The target is the addiction module toxin RelE from an unclassified Candidatus Peregrinibacteria organism, possibly a single domain of it: MVIFKFTKYAKRQFLKFENDIQLRITDKLKYLKSHPDIFSILVLMKDSRFTTHRLRVGSYRLILRLNVHKKNYIEFIVVKAGDRREVYK

The starting binder is a 126-residue nanobody: QVQLQESGGGLVQAGGSLRLSCAASGNIDNINIMGWYRQAPGKERELVASISSNGIAKYADSVKGRFTISRDNAKNTVYLQMNSLKPEDTAVYYCAATQVSPDPGDGDGGYLQRYWGQGTQVTVSS

Computed backbone of the complex, before any changes:
Amino acid sequence: MVIFKFTKYAKRQFLKFENDIQLRITDKLKYLKSHPDIFSILVLMKDSRFTTHRLRVGSYRLILRLNVHKKNYIEFIVVKAGDRREVYK
Amino acid sequence: QVQLQESGGGLVQAGGSLRLSCAASGNIDNINIMGWYRQAPGKERELVASISSNGIAKYADSVKGRFTISRDNAKNTVYLQMNSLKPEDTAVYYCAATQVSPDPGDGDGGYLQRYWGQGTQVTVSS
Repeated sequence: MVIFKFTKYAKRQFLKFENDIQLRITDKLKYLKSHPDIFSILVLMKDSRFTTHRLRVGSYRLILRLNVHKKNYIEFIVVKAGDRREVYK
Repeated sequence: QVQLQESGGGLVQAGGSLRLSCAASGNIDNINIMGWYRQAPGKERELVASISSNGIAKYADSVKGRFTISRDNAKNTVYLQMNSLKPEDTAVYYCAATQVSPDPGDGDGGYLQRYWGQGTQVTVSS
């Protein structure tokens, strides 16, 4: 089981995206929940204390923290989301 | 849990009009995007139109100027007015919705959810 849990901040960012971006992100997360090896898709983030991975969706990024990793349960926290040129600021 | 119920499909002659409705029920709080997809025989499902809770609408190029999506938030219903119908518009039309459902342990955050209706057939004869 794979869970993506949005923070309040990330939820607010997400809801401001254009319709097609919201749809693409939703579909990408659904795809990842069924993927046999989600860590092959996620990008490990170097030198970060509170964030561990990022997900690419076109020019957009979801910045993730791996919160729980158990045998049959993986939970990521989506800490922020945005265009790649702005999301790292 | 959200349930989506389509209505308004049918058989119409080319040049005619139909209006599709999709009513959302259940736990309908925080539904953000509603829209219509269609799938013709032997083809992939494609996005036709979408509308945000703020009323911002987007359309596929193939339907611009002929189709209008609208949303009644008080009734949690989305409509697709289809004018100047062509045989190429023949498909099963599916209502879809996204939701940012609340986290039970953190009411400020959420989870992304995706819901589909069962579809309604639209057939446009020449």

Residues are numbered sequentially along each chain, not by an antibody scheme. Every structure and binding outcome here is a computed prediction, and none comes from an experiment.

The nanobody's Asn32 and Ile33 in CDR1, framework Leu47, and Ser50, Ile56 and Lys58 in CDR2 gather around the target's Glu18 and helical Asn19, Gln22 and Leu23. CDR3 reaches across helical target residues, including Phe14 and Thr26, to the strand running from Ile3 to Phe6.

## Mutant 1: S50D, G109K, Q113E

Binder Ser50 hydrogen-bonds to target Asn19, while in CDR3 Gly109 grazes target Phe6, Thr7, Lys8 and Lys11, and Gln113 grazes Thr26. Together the changes rank far worse, with no reliable pose. Placing lysine among target lysines may be costly, but no change is isolated.

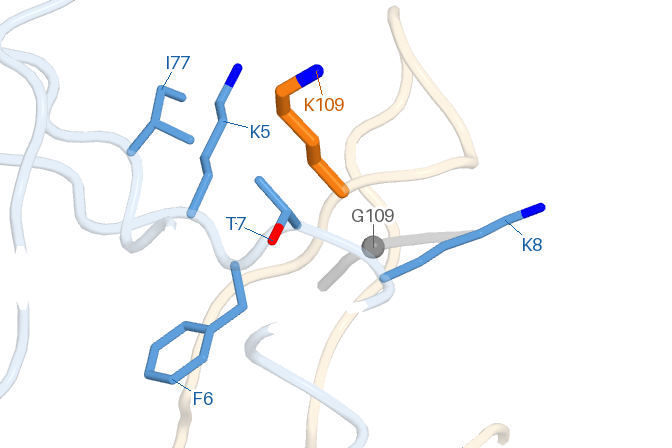
G109K near target Lys5, Phe6 and Lys8, with the old side chain gray, the new one orange and target residues blue. The close-ups each come from a single predicted structure, whose polar contacts are dashed; some don't hold up in repeat predictions, and the text doesn't count them.

## Mutant 2: D106G

Asp106 in CDR3 only brushes target Lys5. Predicted binding is stronger with glycine, and D106G enters the parent sequence. Gly106 makes no persistent target contact, so the interface offers no explanation; the loop may benefit from added flexibility.

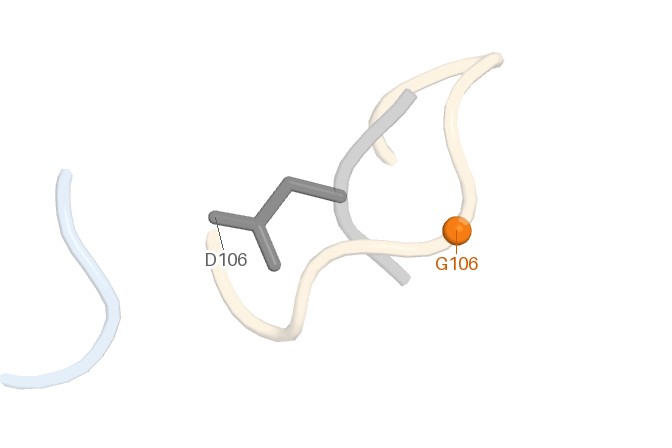
D106G, with no target residue close enough to draw.

## Mutant 3: I33E

Binder Ile33 rests against target Asn19, Gln22 and Leu23. Glutamate is strongly disfavored by the calculation, and the complex has no dependable arrangement. Burying a charge against leucine, with no positive partner, is probably expensive.

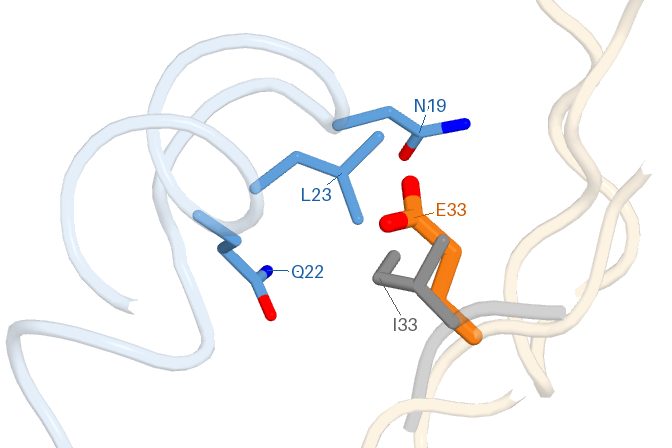
I33E beside target Asn19, Gln22 and Leu23.

## Mutant 4: I33S, D108N, G110V

Besides Ile33, this alters CDR3 Asp108, which salt-bridges to target Lys8 and makes a backbone hydrogen bond to Lys11, and Gly110, which bonds backbone to backbone with target Phe6. Predicted affinity decreases sharply, and the pose becomes uncertain. Lost packing, lost charge or crowding at the strand could each be responsible.

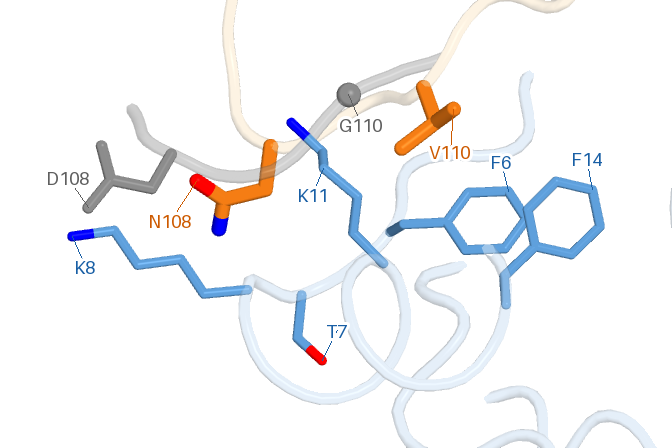
G110V and D108N near target Phe6, Lys8 and Lys11.

## Mutant 5: T98W

Thr98 in CDR3 lies against target Thr26. The tryptophan mutant ranks much worse. Trp98 touches both Leu23 and Thr26 on the target, so extra contact is not enough; the large ring may prevent its neighbors from seating well.

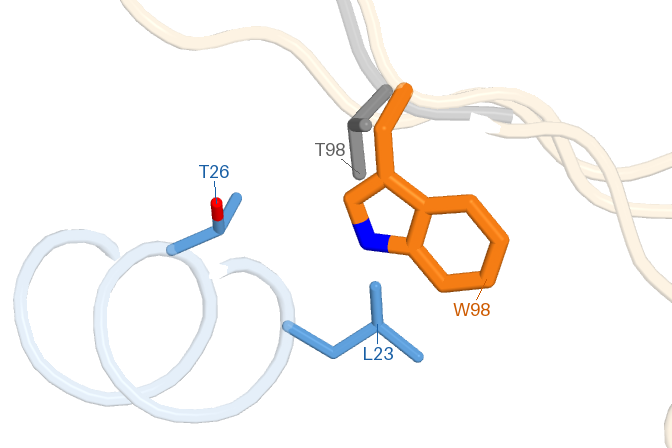
T98W beside target Leu23 and Thr26.

## Mutant 6: N32L

Binder Asn32 packs against target Leu15 and hydrogen-bonds to Gln22. With leucine, predicted binding is far weaker and no convincing pose emerges. Leucine is similar in size but cannot make that side-chain bond, which suggests the amide matters.

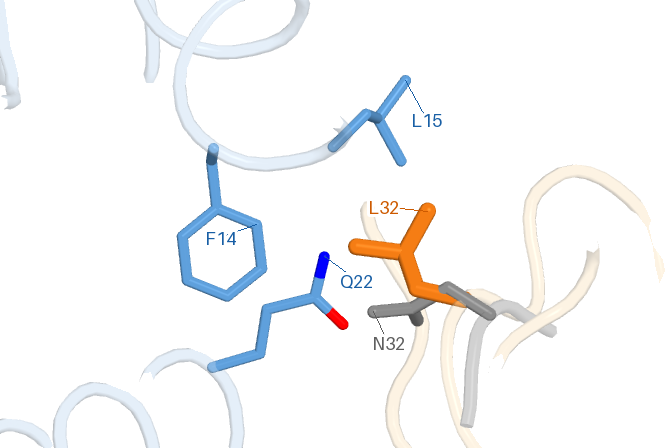
N32L near target Phe14, Leu15 and Gln22.

## Mutant 7: T98G

This removes the binder side chain that meets target Thr26. The calculation heavily disfavors it and cannot place the nanobody with confidence. Glycine probably leaves a gap and loosens the base of CDR3. Taken with tryptophan, this points to a need for intermediate size.

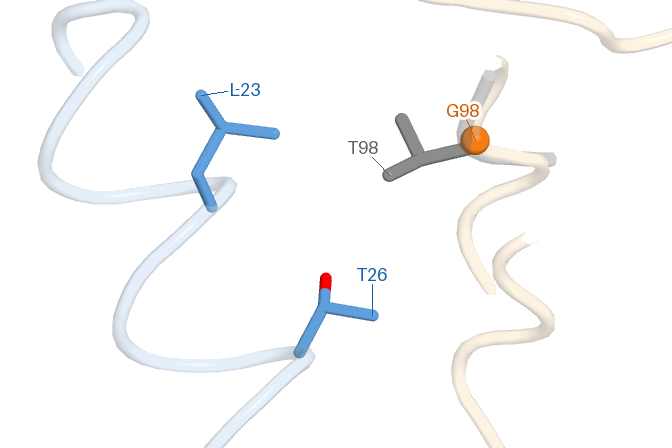
T98G beside target Leu23 and Thr26.

## Mutant 8: V100I, D108S, Y111W

In CDR3, Val100 contacts target Lys11 and Phe14, Asp108 engages Lys8 and Lys11, and Tyr111 lies along the target strand at Ile3, Phe4 and Lys5. The combination ranks far worse and lacks a trustworthy pose. Either enlargement might overfill its site, or the lost salt bridge might matter.

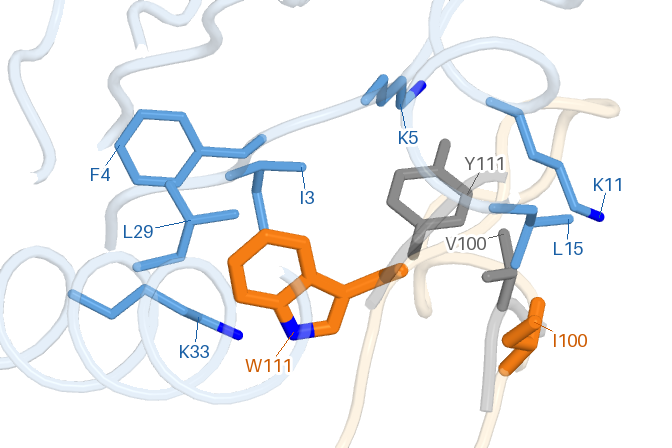
Y111W and V100I near target Ile3, Phe4, Lys5, Lys11 and Leu15.

## Mutant 9: I33V, G109A, Q113T

Binder Ile33 loses a methyl group at target Asn19, Gln22 and Leu23. Gly109 lightly touches the target around Phe6 and Lys11, as Gln113 does at Thr26. Predicted affinity decreases steeply, leaving no well-defined pose. The changes look mild, and this mutant alone cannot assign blame.

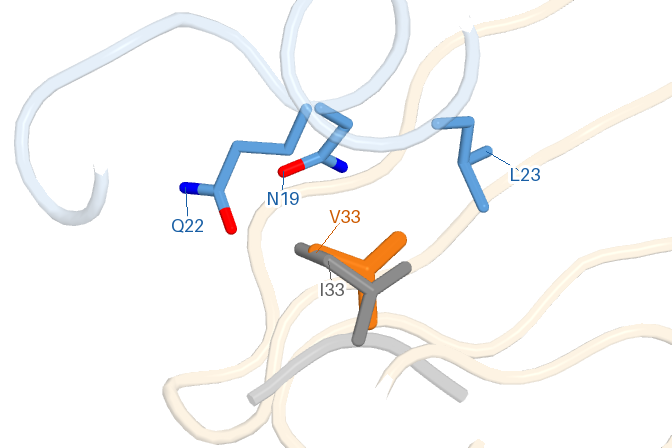
I33V next to target Asn19, Gln22 and Leu23.

## Mutant 10: I33V

Now only binder Ile33 changes, at its seat on target Asn19, Gln22 and Leu23. Valine is favored by the calculation and joins D106G in the parent sequence.

Val33 keeps the same partners. Binder Leu47, Ser50 and Thr98 gain packing against target Asp20, Asn19 and Leu23, respectively. Binder Asn32 loses its packing on target Leu15, Lys58 its packing on Asn19, and Arg114 its salt bridge to Asp27. The smaller side chain may let the helix settle closer. The previous mutant's loss therefore probably involves G109A, Q113T or both.

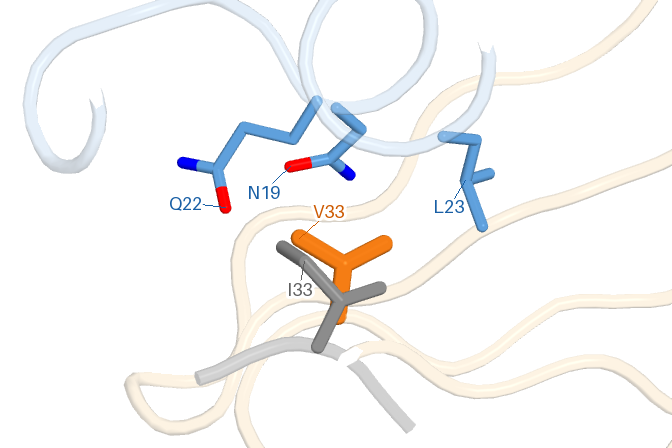
I33V with target Asn19, Gln22 and Leu23.

## Mutant 11: S50L

Binder Ser50 now both packs against and hydrogen-bonds to target Asn19. Leucine ranks far worse, with no credible pose. It removes the hydroxyl and adds bulk where a small polar residue seems to fit.

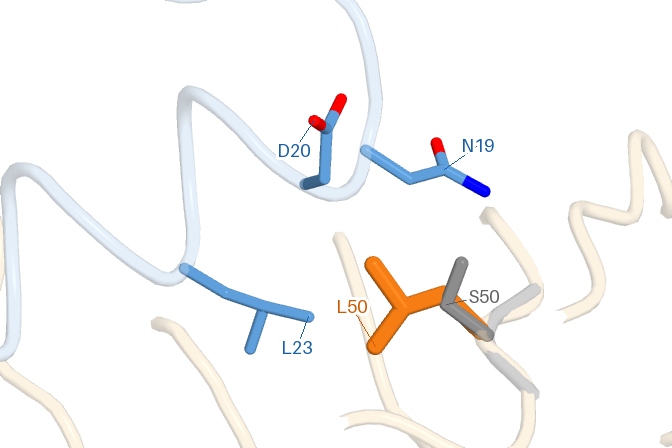
S50L near target Asn19, Asp20 and Leu23.

## Mutant 12: V33Y

Binder Val33 nestles against target Asn19, Gln22 and Leu23. Predicted binding is much weaker with tyrosine, and the docking is unresolved. A site that prefers valine to isoleucine probably has no room for a ring.

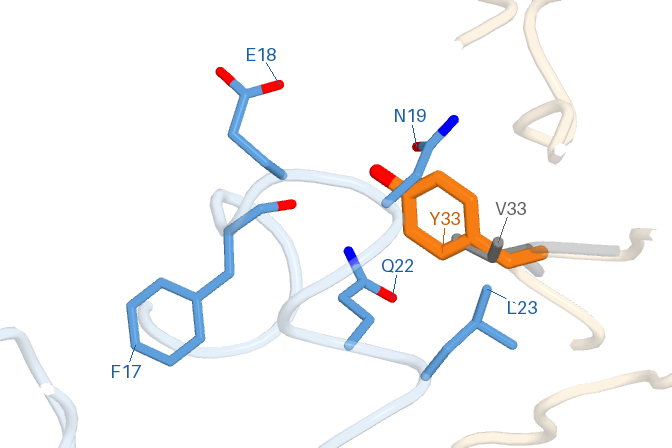
V33Y near target Glu18, Asn19, Gln22 and Leu23.

## Mutant 13: D103Y, D108R, G109V

In CDR3, Asp103 salt-bridges to target Lys5, Asp108 packs against Lys8, and both Asp108 and Gly109 make backbone hydrogen bonds to Lys11. The set is strongly disfavored and yields no reliable pose. It makes the loop more positive beside target lysines and again replaces Gly109, either of which could hurt.

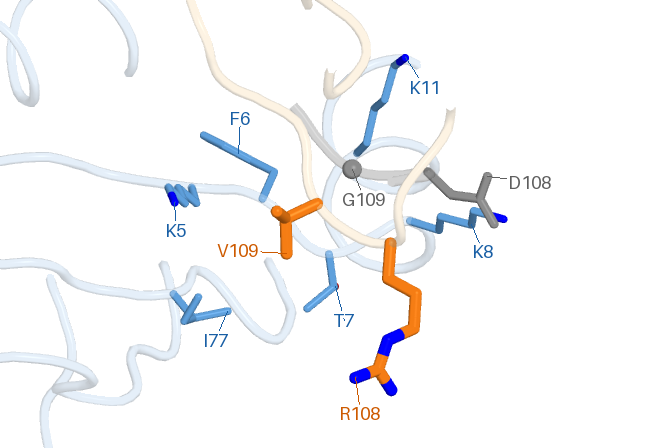
G109V and D108R near target Lys5, Phe6, Lys8 and Lys11.

## Mutant 14: R114N

Arg114 in CDR3 stretches along target Leu23, Thr26, Asp27 and Lys30, hydrogen-bonding to Thr26, to the Leu23 backbone and, through its own backbone, to Lys30. Predicted affinity decreases greatly. Asn114 retains only packing against Thr26 and Lys30, and binder Trp116 loses its hydrogen bond to target Asp27. Asparagine seems too short to span these helical turns.

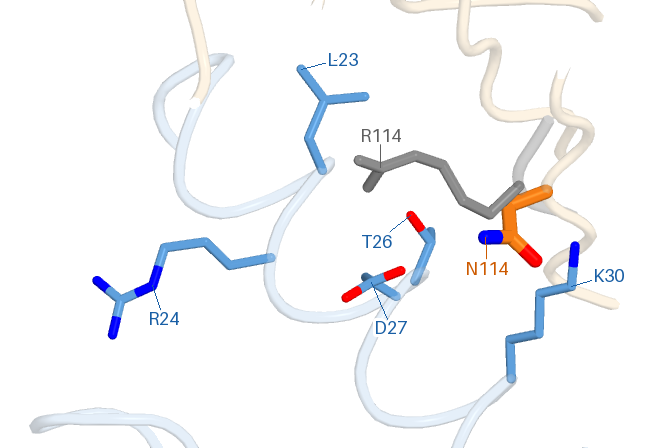
R114N along target Leu23, Thr26, Asp27 and Lys30.

## Mutant 15: V33H

Histidine replaces the binder valine that sits on target Asn19, Gln22 and Leu23. It ranks much worse, and the pose is again uncertain. A polar ring apparently suits this snug site poorly, as tyrosine did.

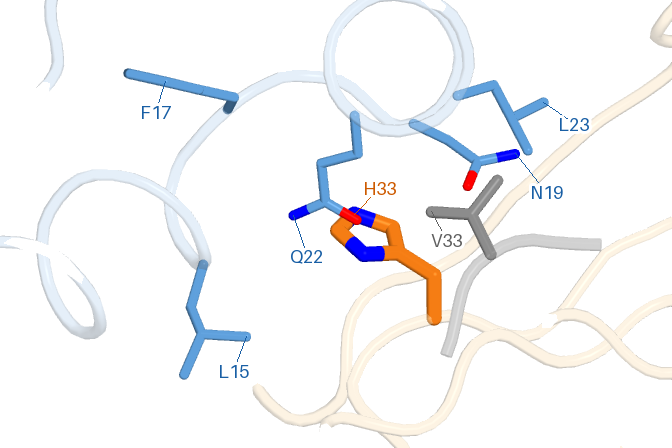
V33H near target Asn19, Gln22 and Leu23.

## Mutant 16: T98V, G107R, D108Y

Binder Thr98 touches target Leu23 and Thr26, Gly107 has no lasting contact, and Asp108 meets target Lys8 and Lys11. Predicted binding is stronger, and all three changes enter the parent sequence.

Val98 additionally reaches target Phe14, Arg107 just grazes Lys8, and Tyr108 packs against Lys5 and Ile77. Binder Val100 gains target Leu15, while Gly106 and Gly109 gain backbone hydrogen bonds to Lys8 and Phe6, respectively. The Asp103 salt bridge to target Lys5 disappears, as does packing of Tyr111 on target Phe4 and Leu112 on Leu29. Valine offers threonine's shape with a nonpolar surface, plausibly suiting Phe14 and Leu23, but its contribution is not isolated.

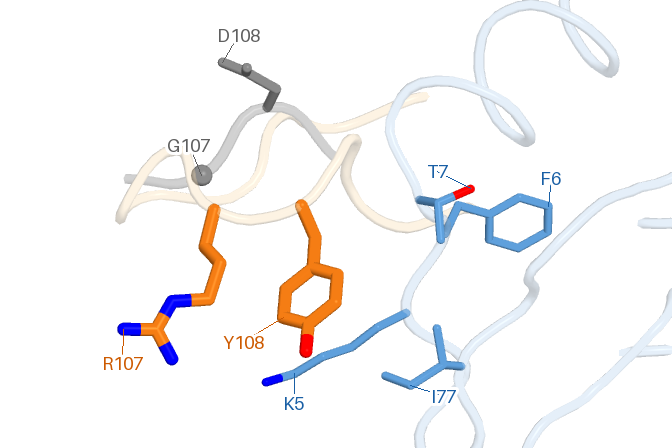
D108Y and G107R near target Lys5, Phe6, Thr7 and Ile77.

## Mutant 17: Y108G

Binder Tyr108 lies against target Lys5 and Ile77. The glycine mutant ranks about the same, so the parent sequence keeps tyrosine. Gly108 only skims target Lys8 and Lys11. The Asp103 salt bridge to target Lys5 returns, while the newly gained Gly106 and Gly109 bonds vanish. The ring thus seems dispensable, and the preceding gain more likely reflects T98V, G107R or removal of Asp108.

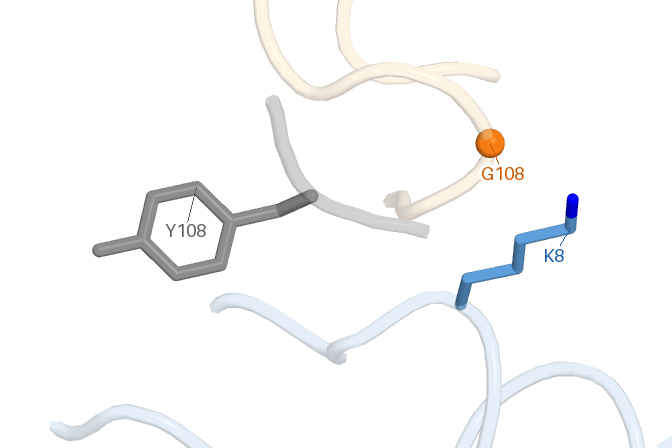
Y108G near target Lys8.

## The resulting design

The best design is mutant 16, carrying I33V, T98V, D106G, G107R and D108Y: QVQLQESGGGLVQAGGSLRLSCAASGNIDNINVMGWYRQAPGKERELVASISSNGIAKYADSVKGRFTISRDNAKNTVYLQMNSLKPEDTAVYYCAAVQVSPDPGGRYGGYLQRYWGQGTQVTVSS

It ranks far better than the starting nanobody, and its interface is predicted with confidence.

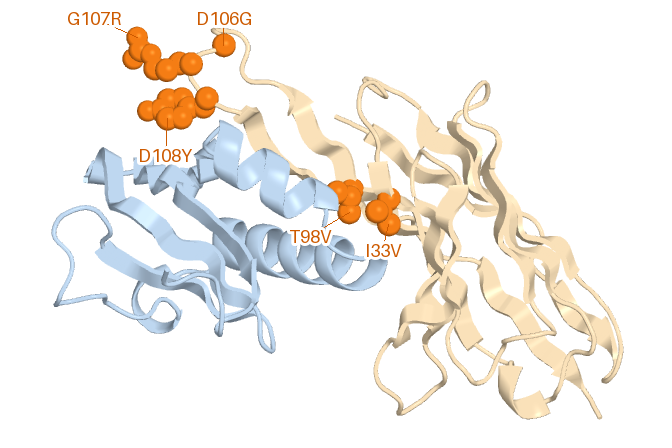
The whole final complex, with the target pale blue, the binder pale orange and side chains that differ from the start as orange spheres.

## What this target wants

The predictions favor a close fit along the target helix from Asn19 to Lys30. Binder position 33 does best with valine against Asn19, Gln22 and Leu23, and poorly with glutamate or rings. Position 98 appears to need a compact branched side chain, avoiding both glycine and tryptophan. Around these, the calculation prefers polar partners: Asn32 for target Gln22, Ser50 for Asn19, and the long Arg114 running from Leu23 to Lys30. Leucine at 32 or 50 and asparagine at 114 are disfavored.

In the final model, binder Gly109 and Gly110 bond to the backbone of target Phe6, Tyr111 covers Ile3 and Lys5, and Leu112 packs against Phe6, Phe14 and Thr26. Every mutant replacing either glycine ranks far worse, though always with other changes, so keeping them is prudent rather than proven. There is more latitude just before them, where the predictions favor glycine over aspartate at 106 and accept either tyrosine or glycine at 108.